Side-chain requirements for a minibinder against FlgN

A helical surface that mixes hydrocarbon with charge poses a double problem: a binder must cover the nonpolar side chains without stranding the charged ones away from water or a partner. The site studied here, on the flagellar biosynthesis protein FlgN from Thermoanaerobacteraceae, was of this kind, with leucines, isoleucines and phenylalanines lying among lysines and acidic residues. All structures and outcomes were computed, so every statement about binding rests on a prediction and none on a measurement.

Target sequence: MISDVKKLIELAEDKLKYLNDMLLLNNELNKAINSQNLDDIKSILGRKQDIINNIDKIDKEFIPMYNLYKKVNRIDSIFNTPNNNAEKSVLKGILIEIRSTLERIKDVEDKNIEDINSAFKNLEDKLSDLSKGKKGYIEYLKYYTPGSYFVDKKR

Starting binder sequence: MDELEKKKKELKEVLKKLAEYEDEEDEPDAGNNEGIIRGVLGQENIKAYKLRYQILVIEAKKEKNKS

Modelled complex:
């Protein structure tokens, strides 16, 4: 029982560390999207997948143990229970940080989705404009290479 | 079916599955984050990003070759 709480704390700390890495990756992804660095985007997505795989491994162990801990201690939510135990207070604190970090990750992810969709829309708009003036489009394409797409944006 | 159309169709399927996760209202319990992880961090969201990236590369190559 005491070792179960210590294990829960350890797993929650490991999960939080991976989530902090994910937040950094999402910020790096935003920079890669806005600089249109397609090689960086690909690399960052691979690293995100590795983090997700590690979080899945943690949760396979954490979730059943946490559900049992809540049942044994008659807790519906750790956030609504008093902090009357040092180990319970530590676990609660880590779970609060996990929730806050997930919300920050989601906010950056929503921005990343918006920005990558805008990059796609911007290409569609340039294609539409070029149907009106083909010679300008040909000059525009000369400044892009397949590996460094969308580097030359004026204004 | 060409490569671009295949990837756009695949993207639509991925986005449909992601929308199904968003319709699931998660209870606020920081110990179980399956809903937000699947909707925000999951393999389907990463697949959507990869498909968007691949579509951009293919469209850029087509525009370069249409000179």
């Amino acid at each position: 029982m005491i070792s179960d709480v210590k294990k829960l704390i350890e797993l929650a700390e490991d999960k939080l560390k991976y989530l902090n890495d994910m937040l950094l990756l999402n910020n790096e992804l935003n920079k890669a999207i806005n600089s249109q660095n397609l090689d960086d985007i690909k690399s960052i997505l691979g690293r995100k997948q590795d983090i997700i795989n590690n979080i899945d491994k943690i949760d396979k162990e954490f979730i059943p143990m946490y559900n049992l801990y809540k049942k044994v201690n008659r807790i519906d939510s750790i956030f609504n229970t008093p902090n009357n135990n040092a180990e319970k207070s530590v676990l609660k604190g880590i779970l609060i940080e996990i929730r806050s970090t997930l919300e920050r990750i989601k906010d950056v992810e929503d921005k990343n989705i918006e920005d990558i969709n805008s990059a796609f829309k911007n290409l569609e708009d340039k294609l539409s404009d070029l149907s009106k003036g083909k010679k300008g489009y040909i000059e525009y394409l000369k400044y892009y290479t397949p590996g460094s797409y969308f580097v030359d944006k004026k204004r | 079916m060409d490569e671009l159309e295949k990837k756009k169709k695949e993207l639509k399927e991925v986005l449909k599955k992601l929308a199904e996760y968003e319709d699931e209202e998660d209870e606020p319990d920081a110990g179980n984050n399956e809903g937000i992880i699947r909707g925000v961090l999951g393999q389907e969201n990463i697949k959507a990003y990869k498909l968007r990236y691949q579509i951009l590369v293919i469209e850029a190559k087509k525009e370069k070759n249409k000179s």

The 67-residue binder initially met the target through a loop and its second and third helices. Each variant was made from the best design so far, called the working design, and compared with it. Mutated positions always belong to the binder.

Asparagine in place of Asp29 was predicted to be deleterious. This loop aspartate had formed a salt bridge with target Lys70, and the variant could not be placed reliably on the target. Since asparagine preserves the shape but removes the charge, the ion pair probably helped to locate the loop. Asp29 was retained.

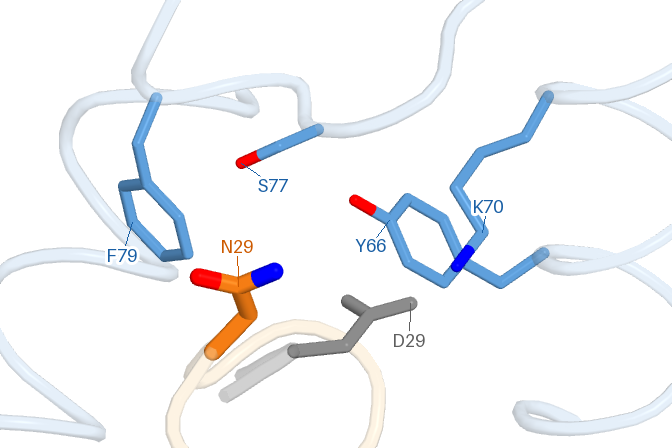
Asparagine in place of Asp29 near target Tyr66, Lys70 and Phe79, with the old side chain gray, the new one orange and target residues blue. Each close-up shows one of several predicted models, with close polar atoms joined by dashes; the text counts only contacts that most of the models share.

Glycine in place of Asn32, in the same loop, was computed to be favorable. The asparagine had only grazed target Ile63, and the glycine lay in marginal contact with target Lys15, Ile98 and Leu102. The binder shifted, and Asp29 gained hydrogen bonds to target Lys70 and the backbone of Ile78, while some nonpolar contacts with Phe79 and Leu102 were lost. Glycine's conformational freedom may have let the loop settle differently. This variant became the working design.

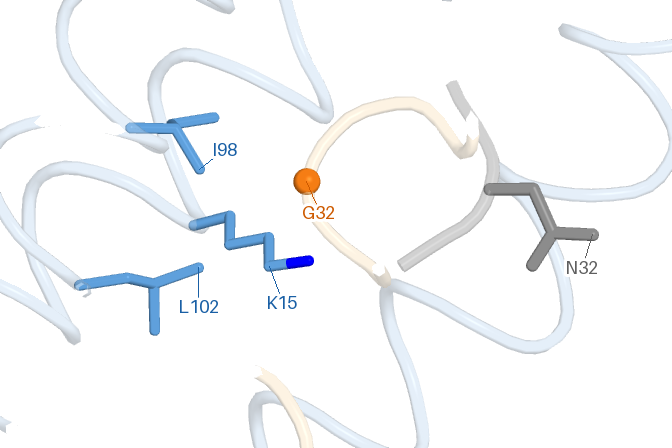
Glycine in place of Asn32 near target Lys15, Ile98 and Leu102, with the old binder laid onto the new pose.

A variant combining alanine in place of Glu24, isoleucine in place of Val57 and glutamine in place of Glu63 was predicted to be strongly deleterious. Glu24, in the loop, had made no persistent contact; on the third helix, Val57 had brushed target Leu38, and Glu63 had rested against target Leu123, Lys126 and Leu127. No dependable model of the complex emerged, leaving the responsible mutation unidentified, and all three were discarded.

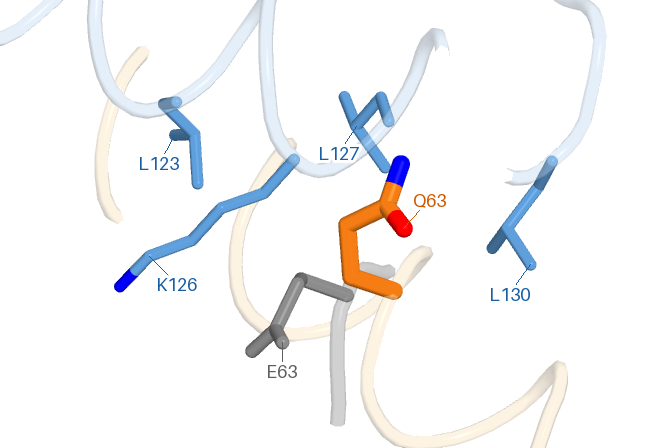
Glutamine in place of Glu63 near target Leu123, Lys126 and Leu127, with the variant laid onto the earlier design's pose.

On its own, valine in place of Glu63 was predicted to be beneficial. Valine met the same target residues, Leu123, Lys126 and Leu127, so the gain probably lay in the character of the contact. Two leucines and the hydrocarbon stem of a lysine can accept a nonpolar group without the cost of stripping water from a carboxylate. Val63 joined Gly32 in the working design.

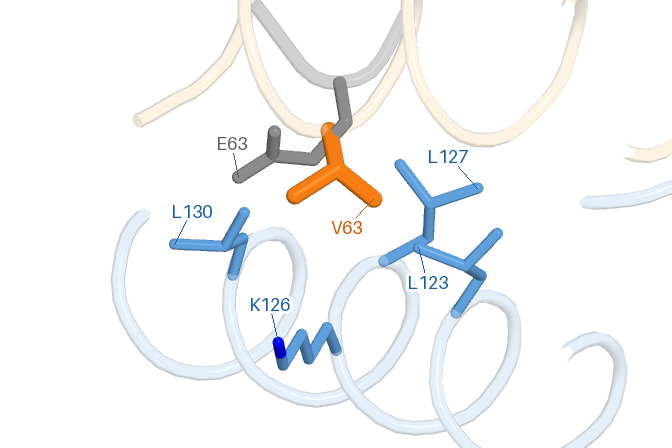
Valine in place of Glu63 beside target Leu123, Lys126 and Leu127.

Lysine in place of Arg38, leucine in place of Gln43 and lysine in place of Tyr53 were together computed to be highly unfavorable. Arg38, on the second helix, had formed salt bridges with target Asp56 and Asp59. On the third, Gln43 had hydrogen-bonded to target Gln49, Asn53 and Asp56, and Tyr53 had covered target Leu38, Ile41, Lys42 and Leu45. The variant's position was uncertain. Leucine cannot make those hydrogen bonds, and lysine poorly replaces a ring on a nonpolar patch, but the effects could not be separated. None was kept.

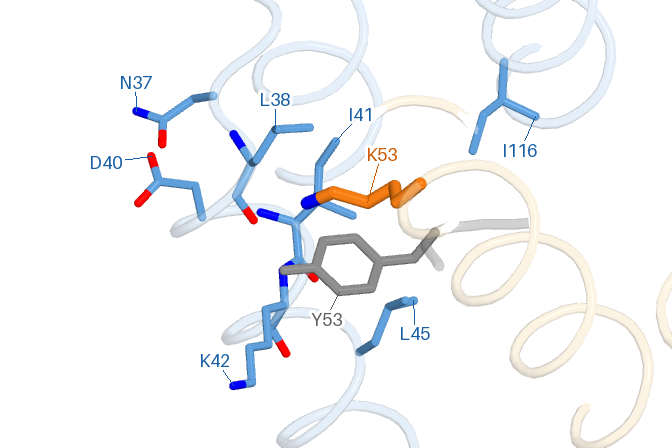
Lysine in place of Tyr53 near target Leu38, Ile41, Lys42 and Leu45, with the variant laid onto the earlier design's pose.

Phenylalanine in place of Gly31 was predicted to be neutral. Where the loop glycine had made only glancing contacts, the ring lay against target Ala12, Lys15, Asp59, Phe62, Leu95 and Ile98. The binder moved, however, losing the hydrogen bonds from the Asp29 backbone to target Lys70 and from Asn33 to target Lys15. Gains and losses may have cancelled, and Gly31 stayed.

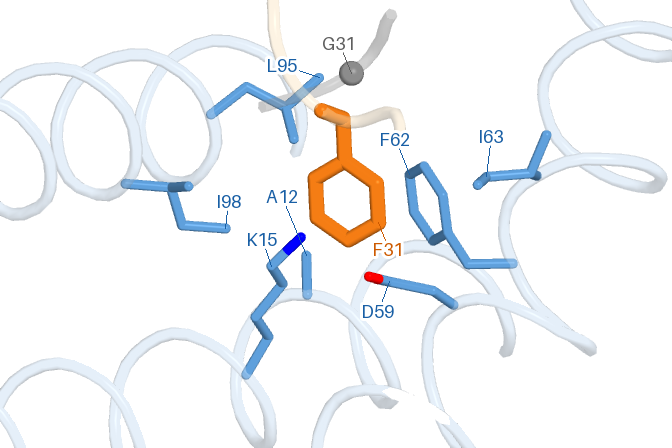
Phenylalanine in place of Gly31 among target Lys15, Phe62, Leu95 and Ile98.

A neutral outcome was predicted for asparagine in place of Lys66. At the end of the third helix, the lysine had only skimmed target Leu127, Leu130 and Ser131, and asparagine still skimmed both leucines. Such peripheral contact apparently made little use of lysine's length or charge. The working design was unchanged.

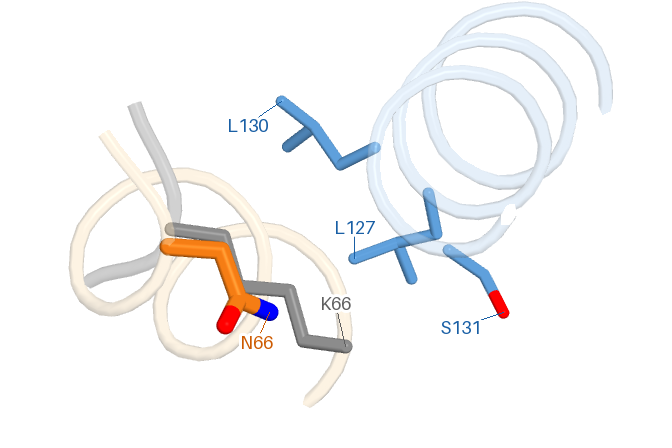
Asparagine in place of Lys66 near target Leu127, Leu130 and Ser131.

Arginine in place of Glu34 was computed to be very unfavorable. The loop glutamate had lain at the fringe of target Phe79 and Arg99, whereas arginine formed a salt bridge with target Asp59 in a shifted complex. Binder Glu27 gained an ion pair with target Lys70, but Lys8 lost its own with target Glu124, and the hydrogen bonds from Asp29 to Lys70 and Asn33 to Lys15 disappeared. The new salt bridges seemingly did not repay the rearrangement, and Glu34 was kept.

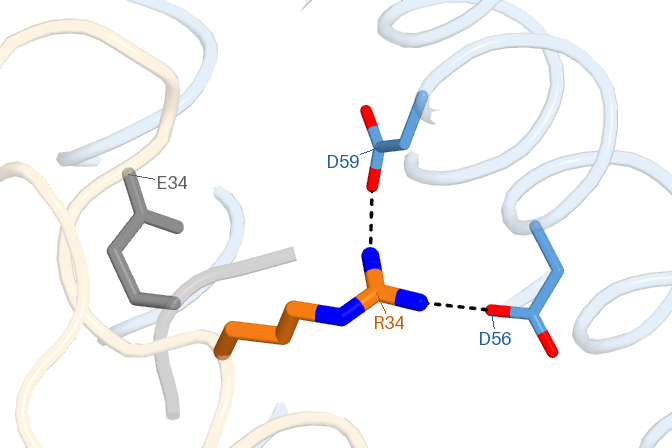
Arginine in place of Glu34 near target Asp56 and Asp59, with the old binder laid onto the new pose.

Glutamate in place of Lys50, on the third helix, was predicted to be deleterious. The lysine had hydrogen-bonded to target Gln49, while glutamate merely approached target Leu45. Binder Gln43 also lost its hydrogen bonds to target Asn53 and Asp56, suggesting that the shorter, oppositely charged side chain disturbed a wider polar network. The mutation was dropped.

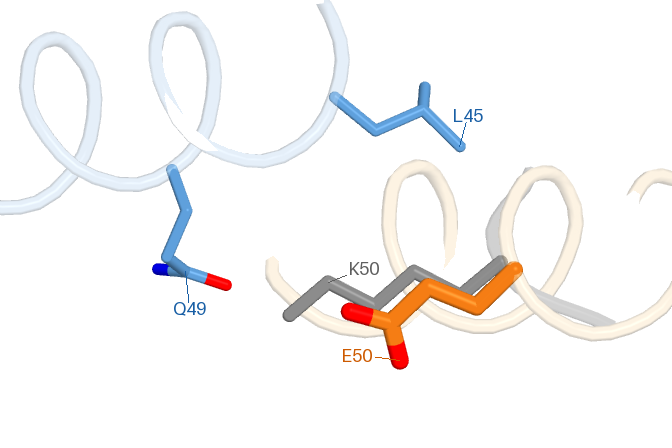
Glutamate in place of Lys50 near target Leu45 and Gln49.

Serine in place of Gly31 was computed to make no appreciable difference. It turned a marginal contact with target Phe62 into a closer one, and binder Val40 and Tyr49 gained contacts, while Asn33 lost its hydrogen bond to target Lys15. The position thus tolerated both a small polar and a large aromatic side chain without rewarding either. Glycine remained.

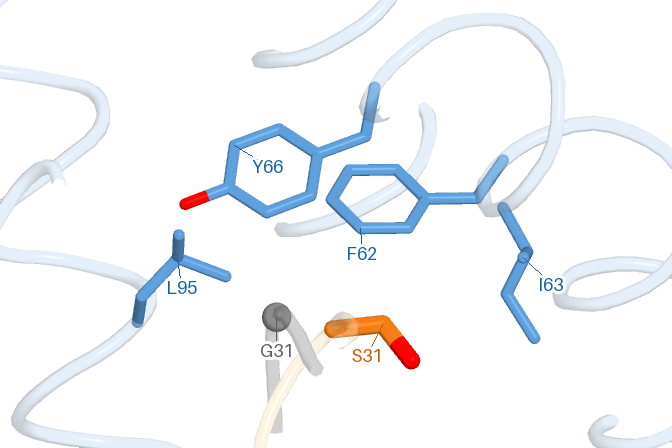
Serine in place of Gly31 near target Phe62, Tyr66 and Leu95.

Methionine in place of Lys8, with alanine in place of both Leu56 and Glu59, was predicted to be severely deleterious. On the first helix, Met8 exchanged the salt bridge with target Glu124 for contact with target Tyr137. On the third, Leu56 had spanned target Leu38, Ile116, Ala119 and Phe120, of which alanine reached only Phe120. Ala59 still met target Leu123 and removed a negative charge near Glu124. Any relief of repulsion was presumably outweighed by the losses, although no single mutation could be blamed. The set was rejected.

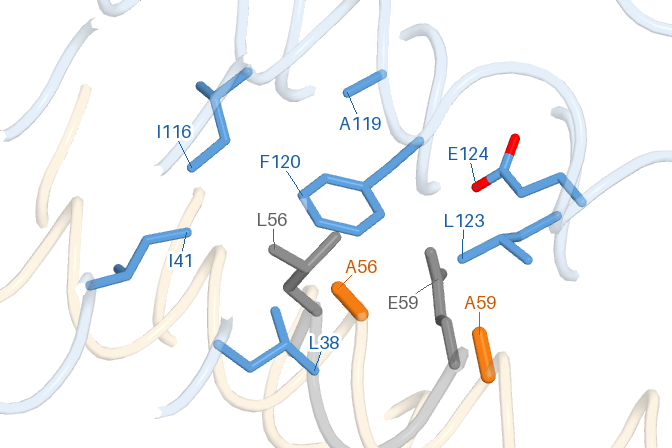
Alanine in place of Leu56 and Glu59 near target Leu38, Ile116, Phe120, Leu123 and Glu124.

The combination of histidine in place of Gln43, tryptophan in place of Lys66 and leucine in place of Ser67 was computed to be strongly unfavorable. Lys66 and the terminal Ser67 had made only slight contacts around target Leu130, whereas Gln43 had hydrogen-bonded to target Gln49, Asn53 and Asp56. No trustworthy arrangement was found for the variant, which was set aside. Gln43 had now been replaced in two poorly ranked variants, but never alone, so its importance remained a suspicion.

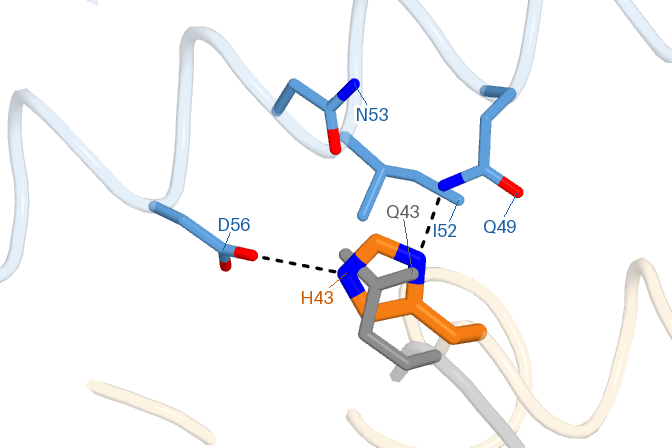
Histidine in place of Gln43 near target Gln49, Asn53 and Asp56.

For asparagine in place of Leu56, the predicted effect was strongly deleterious. The leucine had occupied the nonpolar patch formed by target Leu38, Ile116, Ala119 and Phe120, and the variant had no well-defined binding position. An amide of similar size would find no side-chain hydrogen-bond partner there. Together with the earlier alanine variant, this suggested a need for both bulk and hydrophobicity. Leu56 was preserved.

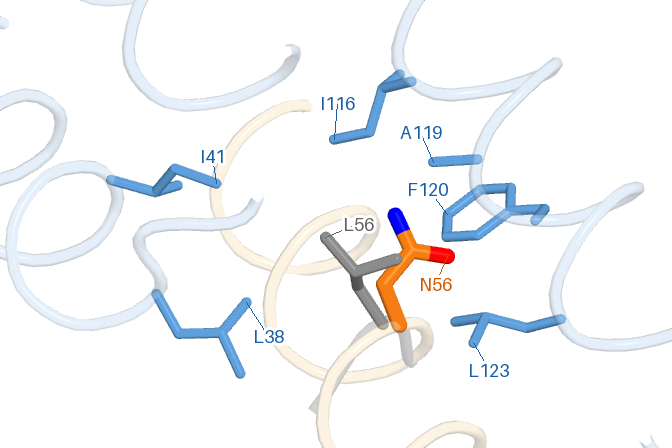
Asparagine in place of Leu56 near target Leu38, Ile116, Ala119 and Phe120, with the variant laid onto the earlier design's pose.

Aspartate in place of Val63 was computed to be unfavorable. Valine's contacts with target Leu123, Lys126 and Leu127 vanished, and the salt bridge from binder Lys8 to target Glu124 was also lost. Unlike the original glutamate, aspartate offers almost no hydrocarbon stem, which may explain why it could not engage this patch despite the nearby lysine. Valine was retained.

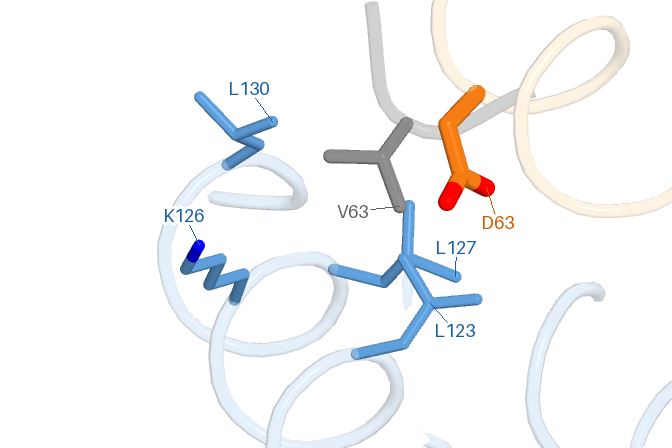
Aspartate in place of Val63 near target Leu123, Lys126 and Leu127.

Aspartate in place of Ile37, isoleucine in place of Val40 and methionine in place of Ile55 were jointly predicted to be highly deleterious. On the second helix, Ile37 had rested on target Leu102 and Val40 on target Lys106 and Glu109; on the third, Ile55 had met target Phe120. The complex could no longer be modelled with assurance. A carboxylate facing leucine was the most obvious chemical mismatch, but it was not tested separately. The working design stood.

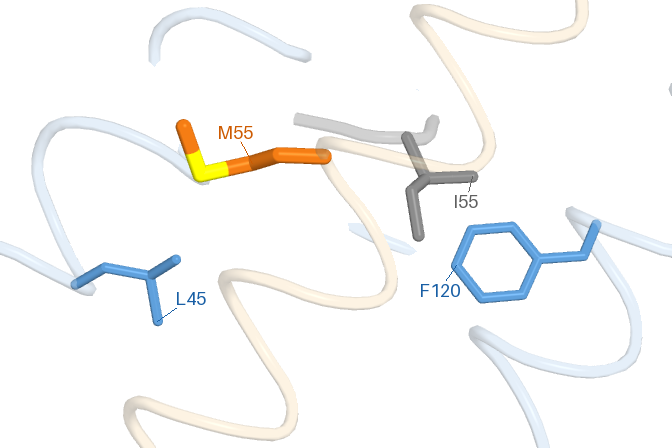
Methionine in place of Ile55 near target Leu45 and Phe120, with the variant laid onto the earlier design's pose.

Glutamate in place of Ala30, methionine in place of Ile46 and alanine in place of Arg52 were jointly predicted to be beneficial. In the loop, Glu30 lay against target Tyr66, which alanine had scarcely reached. On the third helix, Met46 kept isoleucine's contacts with target Leu45, Lys48, Gln49 and Ile52, while Ala52 kept target Ile116 but gave up Phe120. The binder shifted, bringing its Leu11 onto Phe120 and its Glu22 into a salt bridge with target Lys106, although the Asp29–Lys70 and Asn33–Lys15 hydrogen bonds were lost. Removing the arginine may have let the first helix approach, but the credit belonged to the set. All three were carried forward.

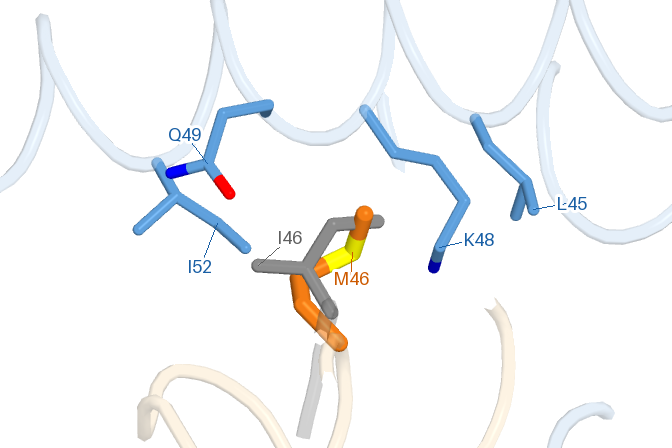
Methionine in place of Ile46 against target Leu45, Lys48, Gln49 and Ile52.

This variant, carrying Glu30, Gly32, Met46, Ala52 and Val63, was the best overall. It was predicted to bind far better than the starting design, with a confidently modelled interface.

Final binder sequence: MDELEKKKKELKEVLKKLAEYEDEEDEPDEGGNEGIIRGVLGQENMKAYKLAYQILVIEAKKVKNKS

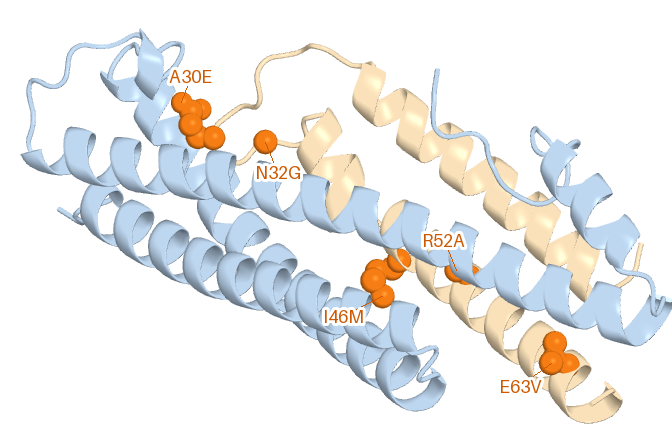
The final complex, with the target pale blue, the binder pale orange and side chains that differ from the start shown as orange spheres.

Overall, the predictions favored a nonpolar face on the binder's third helix. The clearest preferences were for leucine at position 56, against target Leu38, Ala119 and Phe120, and valine at 63, against target Lys126 and Leu127. In the final model, binder Met46, Tyr49 and Tyr53 extended this face, Ile36, Ile37 and Leu41 covered target Leu102, and Leu11 joined Ile55 on target Phe120, although none of these was tested alone.

Among the polar positions, the predictions favored aspartate at 29, opposite target Lys70, and lysine over glutamate at 50, near target Gln49. Binder Lys8 and Glu22 supplied further salt bridges, to target Glu124 and Lys106, of untested individual value. Glycine was preferred to asparagine at 32, while positions 31 and 66 tolerated the single mutations tried. The predictions argued against short polar side chains at 56 and 63, removal of the charge at 29 and arginine at 34, where even a new salt bridge accompanied a much poorer modelled complex.